# Substitutions in a nanobody against a streptococcal PRD domain protein

The target was a PRD domain-containing protein from Streptococcus, and the sequence used may represent just one of its domains. The site spanned several helices and adjoining loops, mixing aromatic, aliphatic and charged side chains.

Target: MTQIVVCISEIVRLHFACDLEQDSFSFTRFITHLRYLAQRIVSGVSGGKNDAFLYEQAKTNYPKYFICTQKIVTYIKSSYAFELSLDEQVYLTIHIQRFRDNIDK

Starting nanobody: QVQLVESGGGVVQAGGSLRLSCAASGSISDDDTLAWYRQAPGNVRRLVAAIYLIGDYINYEDSVRGRFTISRDNAENTVSLQMNSLKPEDTAIYYCNVGPFLPGMPGGHDSWGQGTQVTVSS

All structures and changes in binding described here were computed, not measured. Each design was built on the best design so far and compared with it. Substitutions always refer to the nanobody, which is numbered sequentially rather than by an antibody convention.

## I54Y/L102Q

Ile54 in CDR2 packed on target Tyr91 and Ile94, and its backbone hydrogen-bonded to Arg98. Leu102 in CDR3 lay against target Asp87, Glu88 and Tyr91. The pair was strongly disfavored by the calculation. No reliable pose emerged, so extra bulk at 54 and added polarity at 102 both remained possible causes.

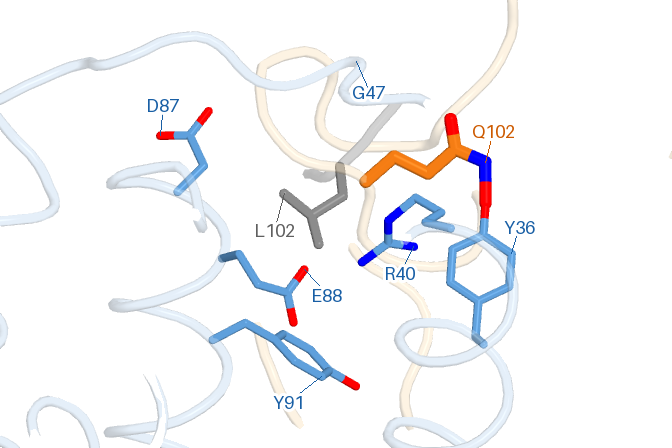
L102Q near target Asp87, Glu88 and Tyr91, with the old side chain gray, the new one orange and target residues blue. Here and below, any dashes link polar atoms that lie close in one sampled model; a bond that most other predictions lack is treated as absent in the text.

## Y52Q/F101Y

Tyr52 in CDR2 rested on target Leu54, while Phe101 in CDR3 covered target Leu54, Asp87 and Val90. These substitutions were predicted to be highly deleterious, and the complex could not be modelled with confidence. Both added polar character beside a leucine, perhaps spoiling the packing.

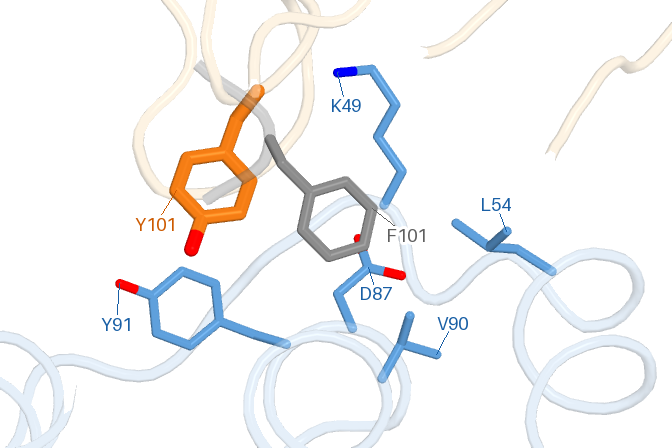
F101Y overlaid on the earlier pose, near target Leu54, Asp87 and Val90.

## D30A/I54K

Asp30 in CDR1 only grazed target Arg98, while Ile54 sat on target Tyr91 and Ile94. This design was inferior by the score and lacked a trustworthy pose. A lysine between nonpolar side chains and near an arginine was a plausible liability, but its effect was not isolated.

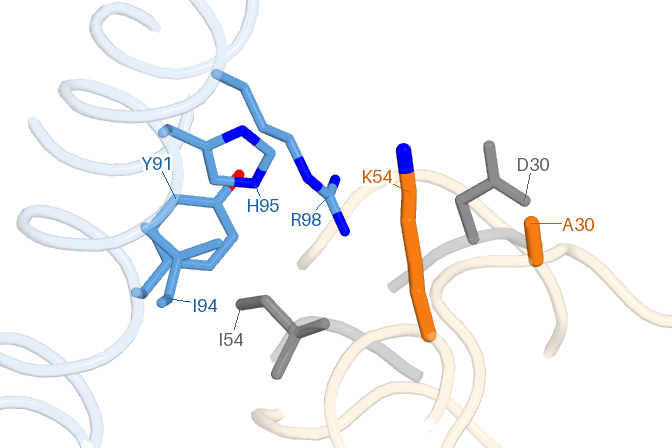
D30A/I54K overlaid on the earlier pose, near target Tyr91, Ile94 and Arg98.

## N59D/P103S

Asn59 in CDR2 touched target Phe53. Pro103 in CDR3 packed on target Gly48 and made a backbone hydrogen bond to Arg40. The change was computed to be very unfavorable, leaving the pose uncertain. Either a charge beside a phenyl ring or a more flexible CDR3 could have been responsible.

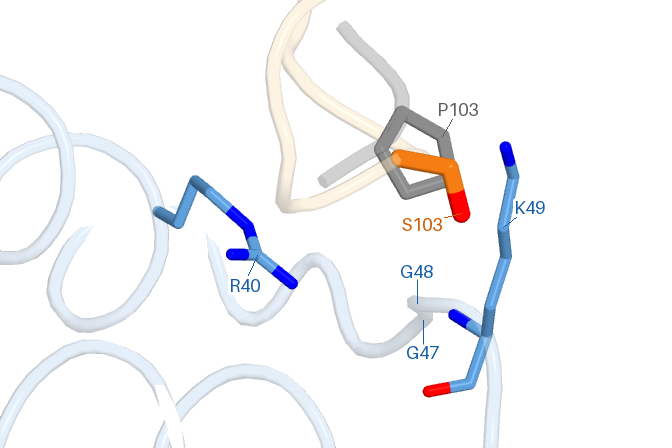
P103S near target Arg40 and Gly48.

## D30S

Here Asp30, on the fringe of target Arg98, was replaced alone. The substitution was predicted to be neutral and was not kept. Ser30 hydrogen-bonded to Arg98 through backbone and side chain, but nanobody Leu53 lost its backbone bond to that arginine, apparently an even trade.

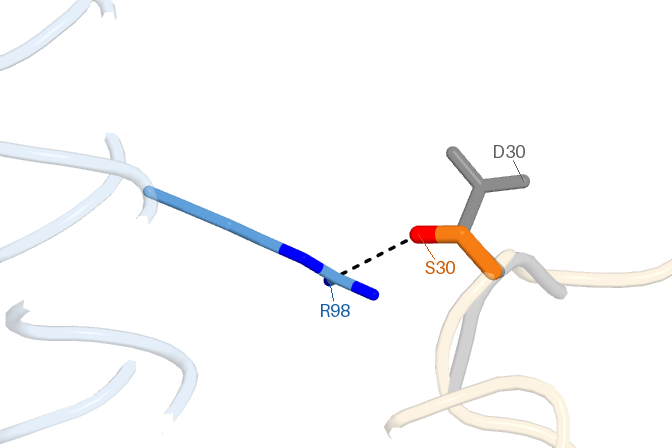
D30S beside target Arg98.

## Y52F/L102W

Tyr52 lay on target Leu54, and Leu102 on target Asp87, Glu88 and Tyr91. The calculation strongly disfavored the pair and gave no dependable pose. Tryptophan may have been too large for the leucine's place, though the missing hydroxyl at 52 could also have mattered.

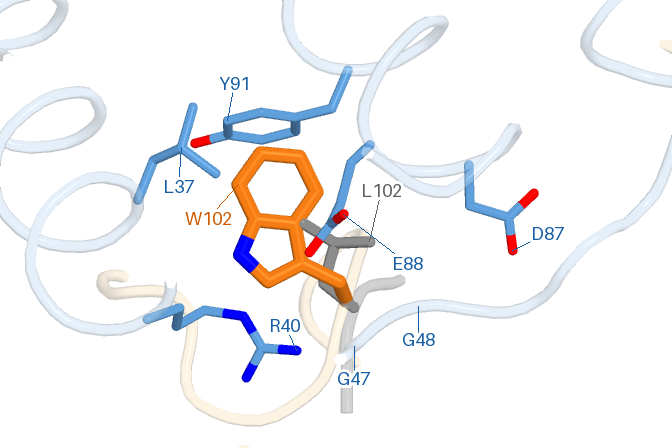
L102W near target Asp87, Glu88 and Tyr91.

## M105E

Met105 in CDR3 packed against target Tyr36 and Tyr91. Glutamate was predicted to be deleterious, and its placement was unresolved. A carboxylate is costly to strip of water, so it probably suited these aromatic rings less well than methionine did.

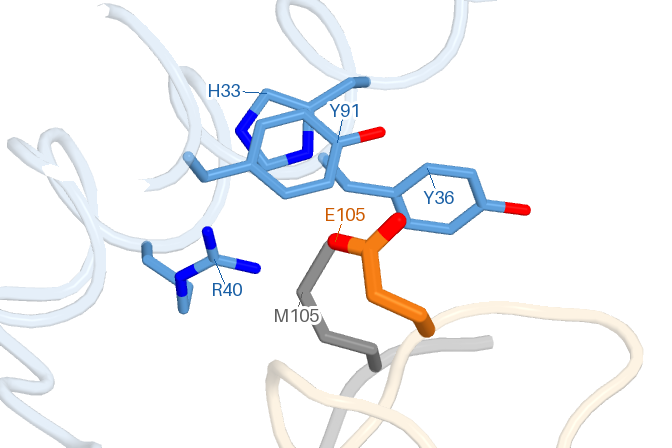
M105E near target Tyr36 and Tyr91.

## G55L/Y57E

In CDR2, Gly55 barely reached target Tyr62 and Ile94. Tyr57 packed on target Leu54, Gln57 and Ala58 and hydrogen-bonded to the backbone of the latter two. This design was far superior by the score and became the best design so far.

Leu55 now packed on target Leu54, Val90 and Ile94. Glu57 kept contact with target Gln57 and hydrogen-bonded to Asn61, while nanobody Leu53 lost its backbone bond to Arg98. Leucine plausibly filled a hydrophobic space that glycine had left open, with glutamate suiting the polar edge, but their contributions were not separated.

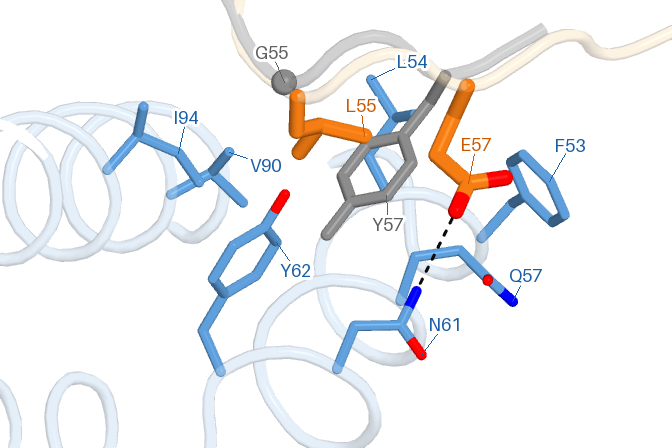
G55L/Y57E near target Leu54, Gln57, Asn61, Val90 and Ile94.

## D30W

In the updated complex, Asp30 formed a salt bridge and a backbone hydrogen bond with target Arg98 and touched Lys105. Tryptophan was computed to be unfavorable. It packed on target Ile94, His95 and Arg98, but nanobody Asp31 lost its salt bridge to Arg98 and Ile54 lost its backbone bond there. The large ring seemed to gain packing at its neighbors' expense.

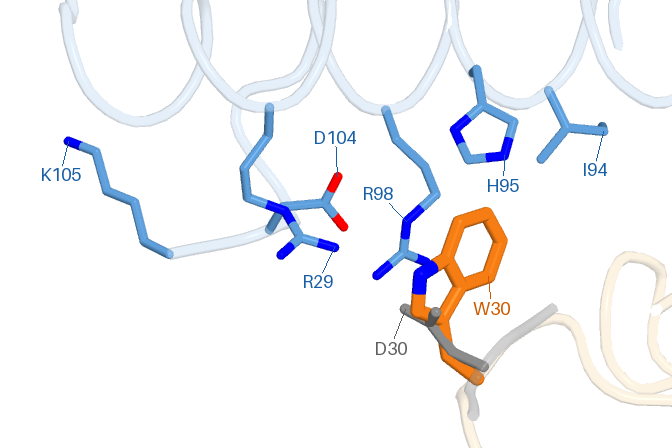
D30W near target Ile94, His95 and Arg98.

## S29I/D30W

Ser29 in CDR1 had no consistent target contact, while Asp30 paired with target Arg98. Like D30W alone, this combination was inferior by the score. Ile29 merely brushed target Arg29, and Trp30 additionally reached Phe25. Nanobody Asp31 gained bonds to target Arg29 and Tyr91, but the same Arg98 bonds were lost, as was Pro103's bond to Arg40. Isoleucine evidently did not rescue the tryptophan.

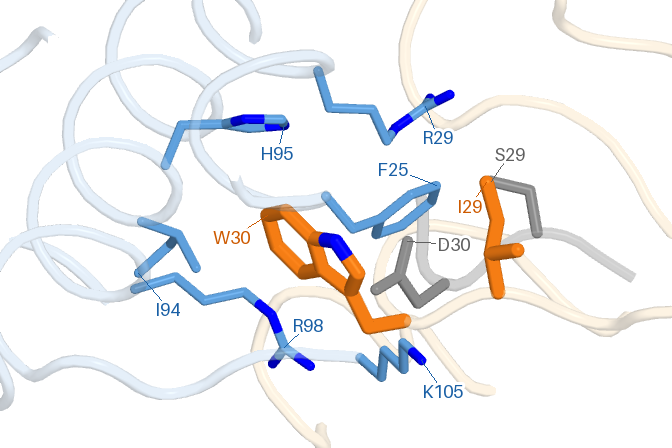
S29I/D30W near target Phe25, Arg29, His95 and Arg98.

## F101R

Phe101 packed on target Leu54, Asp87, Val90 and Tyr91. Arginine was predicted to be beneficial, and this became the best design so far, retaining G55L/Y57E.

Arg101 still packed on target Leu54, Asp87 and Tyr91, while adding salt bridges to Asp51 and Asp87 and backbone hydrogen bonds to Lys49 and Tyr91. Nanobody Asp30 and Asp31 also gained salt bridges to target Arg29, although some packing by Leu55, Pro103 and Met105 was lost. Arginine likely worked because its long stem preserved packing while its charged tip satisfied acids that phenylalanine could not.

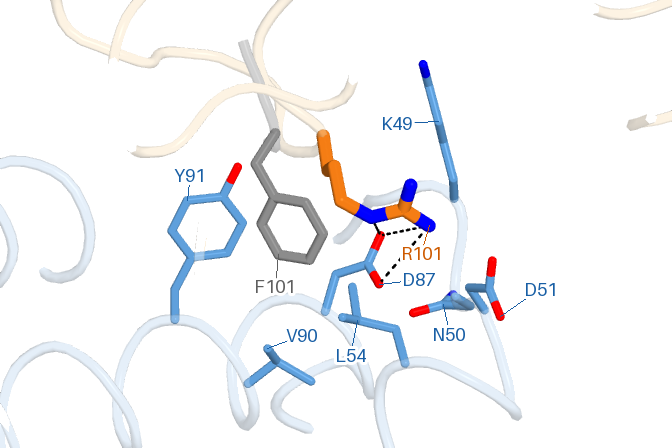
F101R near target Lys49, Asp51, Asp87 and Tyr91.

## D30E

Asp30 now bridged target Arg29 and Arg98. Lengthening it to glutamate was computed to make little difference, so aspartate stayed. Glu30 kept both salt bridges and packed on Arg98, while nanobody Asp31 lost packing on Tyr91 and Gly104 lost a backbone bond to Arg40. Either acid appeared able to serve these flexible arginines.

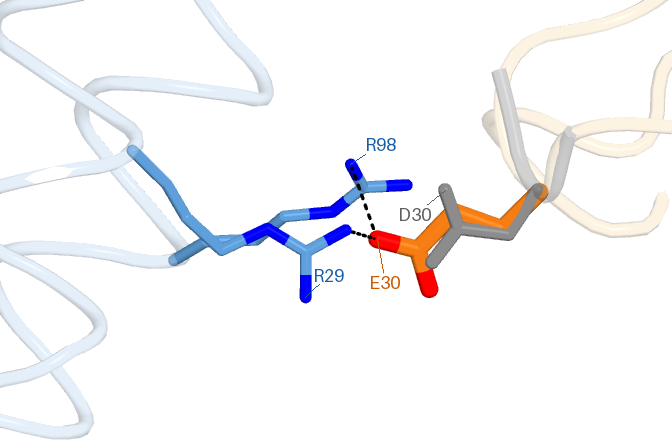
D30E with target Arg29 and Arg98.

## R101P/L102I

Arg101 paired with target Asp51 and Asp87, and Leu102 packed on target Asp87, Glu88 and Tyr91. The design was far inferior by the score, with no convincing pose. Proline lacks both arginine's charge and a backbone NH, a likely cost, though isoleucine's different branching may have contributed.

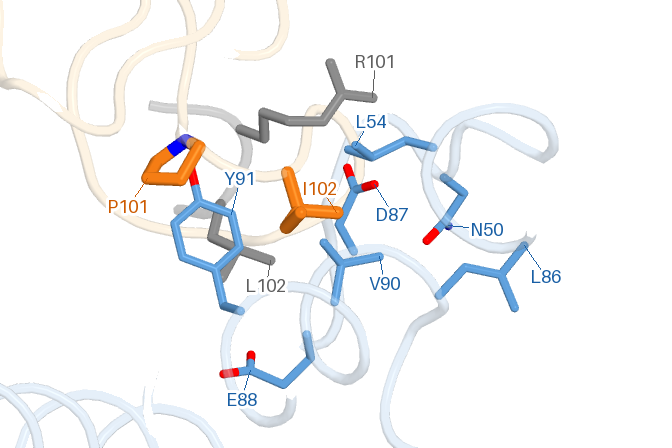
R101P/L102I overlaid on the earlier pose, near target Asp87, Glu88 and Tyr91.

## D30E/R101F

Asp30 bridged target Arg29 and Arg98, and Arg101 bridged target Asp51 and Asp87. Replacing both was predicted to be highly deleterious. Phe101 resumed its earlier packing without arginine's polar bonds, and both Glu30 and nanobody Asp31 lacked salt bridges to Arg29. Because D30E alone had been neutral, the loss pointed mainly to removing Arg101.

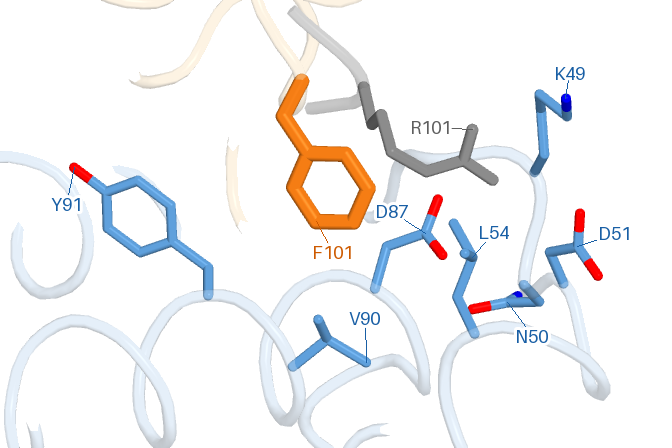
R101F near target Asp51, Leu54, Asp87 and Val90.

## I58M/P106G

Ile58 in CDR2 made marginal contact with target Phe53, and Pro106 in CDR3 packed on target Tyr36. The pair was computed to be strongly unfavorable. Met58 remained marginal, and Gly106 had no steady contact. Bonds from nanobody Asp30, Asp31 and Asn97 to target Arg98, His95 and Lys49, respectively, also disappeared. A looser CDR3 might explain such scattered losses, but I58M could not be excluded.

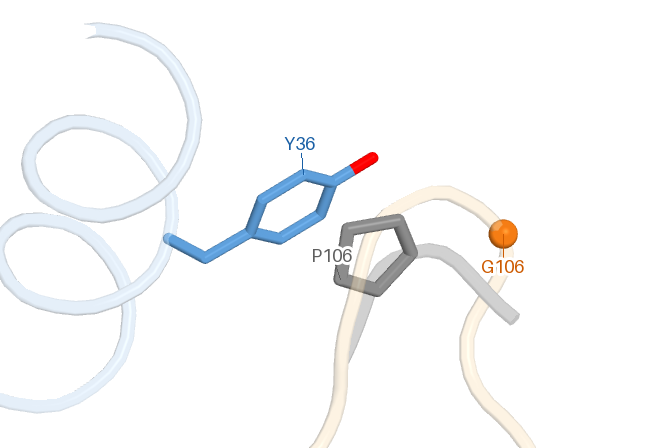
P106G beside target Tyr36.

## M105H

By this stage Met105 packed only on target Tyr91. Histidine was disfavored by the calculation. It kept that contact, and nanobody Leu102 reached target Gly47, but Asn97 lost its bond to Lys49 and Arg101 lost packing on Lys49 and Asp87. Like glutamate, histidine is more polar than methionine, and its rigid ring may also have shifted the loop.

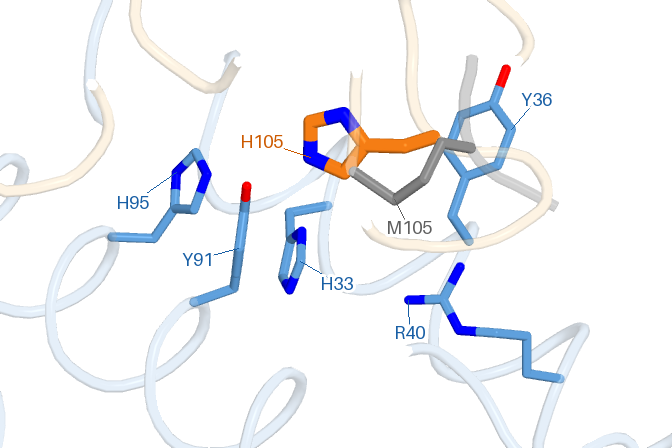
M105H near target Tyr36 and Tyr91.

## R101S/P106D

Arg101 held its salt bridges to target Asp51 and Asp87, while Pro106 rested on target Tyr36. A large loss in binding was predicted. Ser101 touched only Asp87, Asp106 made no lasting contact, and nanobody Gly104 lost its bond to Arg40. Losing the salt bridges probably hurt, but the proline's share was unknown.

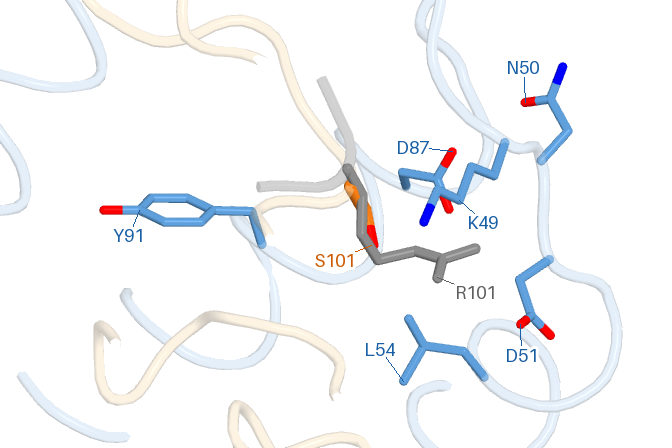
R101S near target Asp51 and Asp87.

## What the predictions favor

The best design overall carried G55L/Y57E/F101R. It was far superior to the start by the score, and its interface was modelled with confidence.

Final nanobody: QVQLVESGGGVVQAGGSLRLSCAASGSISDDDTLAWYRQAPGNVRRLVAAIYLILDEINYEDSVRGRFTISRDNAENTVSLQMNSLKPEDTAIYYCNVGPRLPGMPGGHDSWGQGTQVTVSS

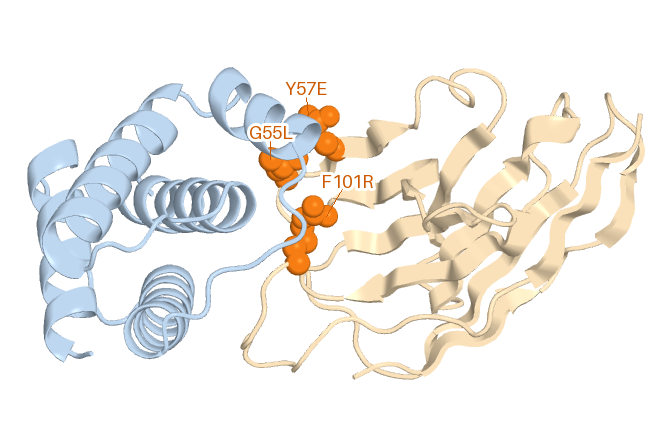
The final complex, with the target pale blue, the nanobody pale orange and side chains that differ from the start as orange spheres.

The predictions favor a long, positive side chain at nanobody position 101, where arginine reached target Asp51 and Asp87. They also favor Leu55 against target Leu54 and Ile94, together with Glu57 beside Asn61. In CDR1, acids at 30 and 31 complemented target Arg29 and Arg98. Position 30 tolerated glutamate, and serine in the starting design, but tryptophan is best avoided.

Around target Tyr91 and Tyr36, the models support keeping nonpolar Ile54, Leu102, Met105 and Pro106, along with Tyr52 on target Leu54 and Pro103 by Arg40. Only Met105 among these was replaced alone, so the case for the others is less certain. The changes to avoid are removing Arg101, putting polar or charged residues at 105, and adding bulk that displaces neighboring salt bridges and hydrogen bonds.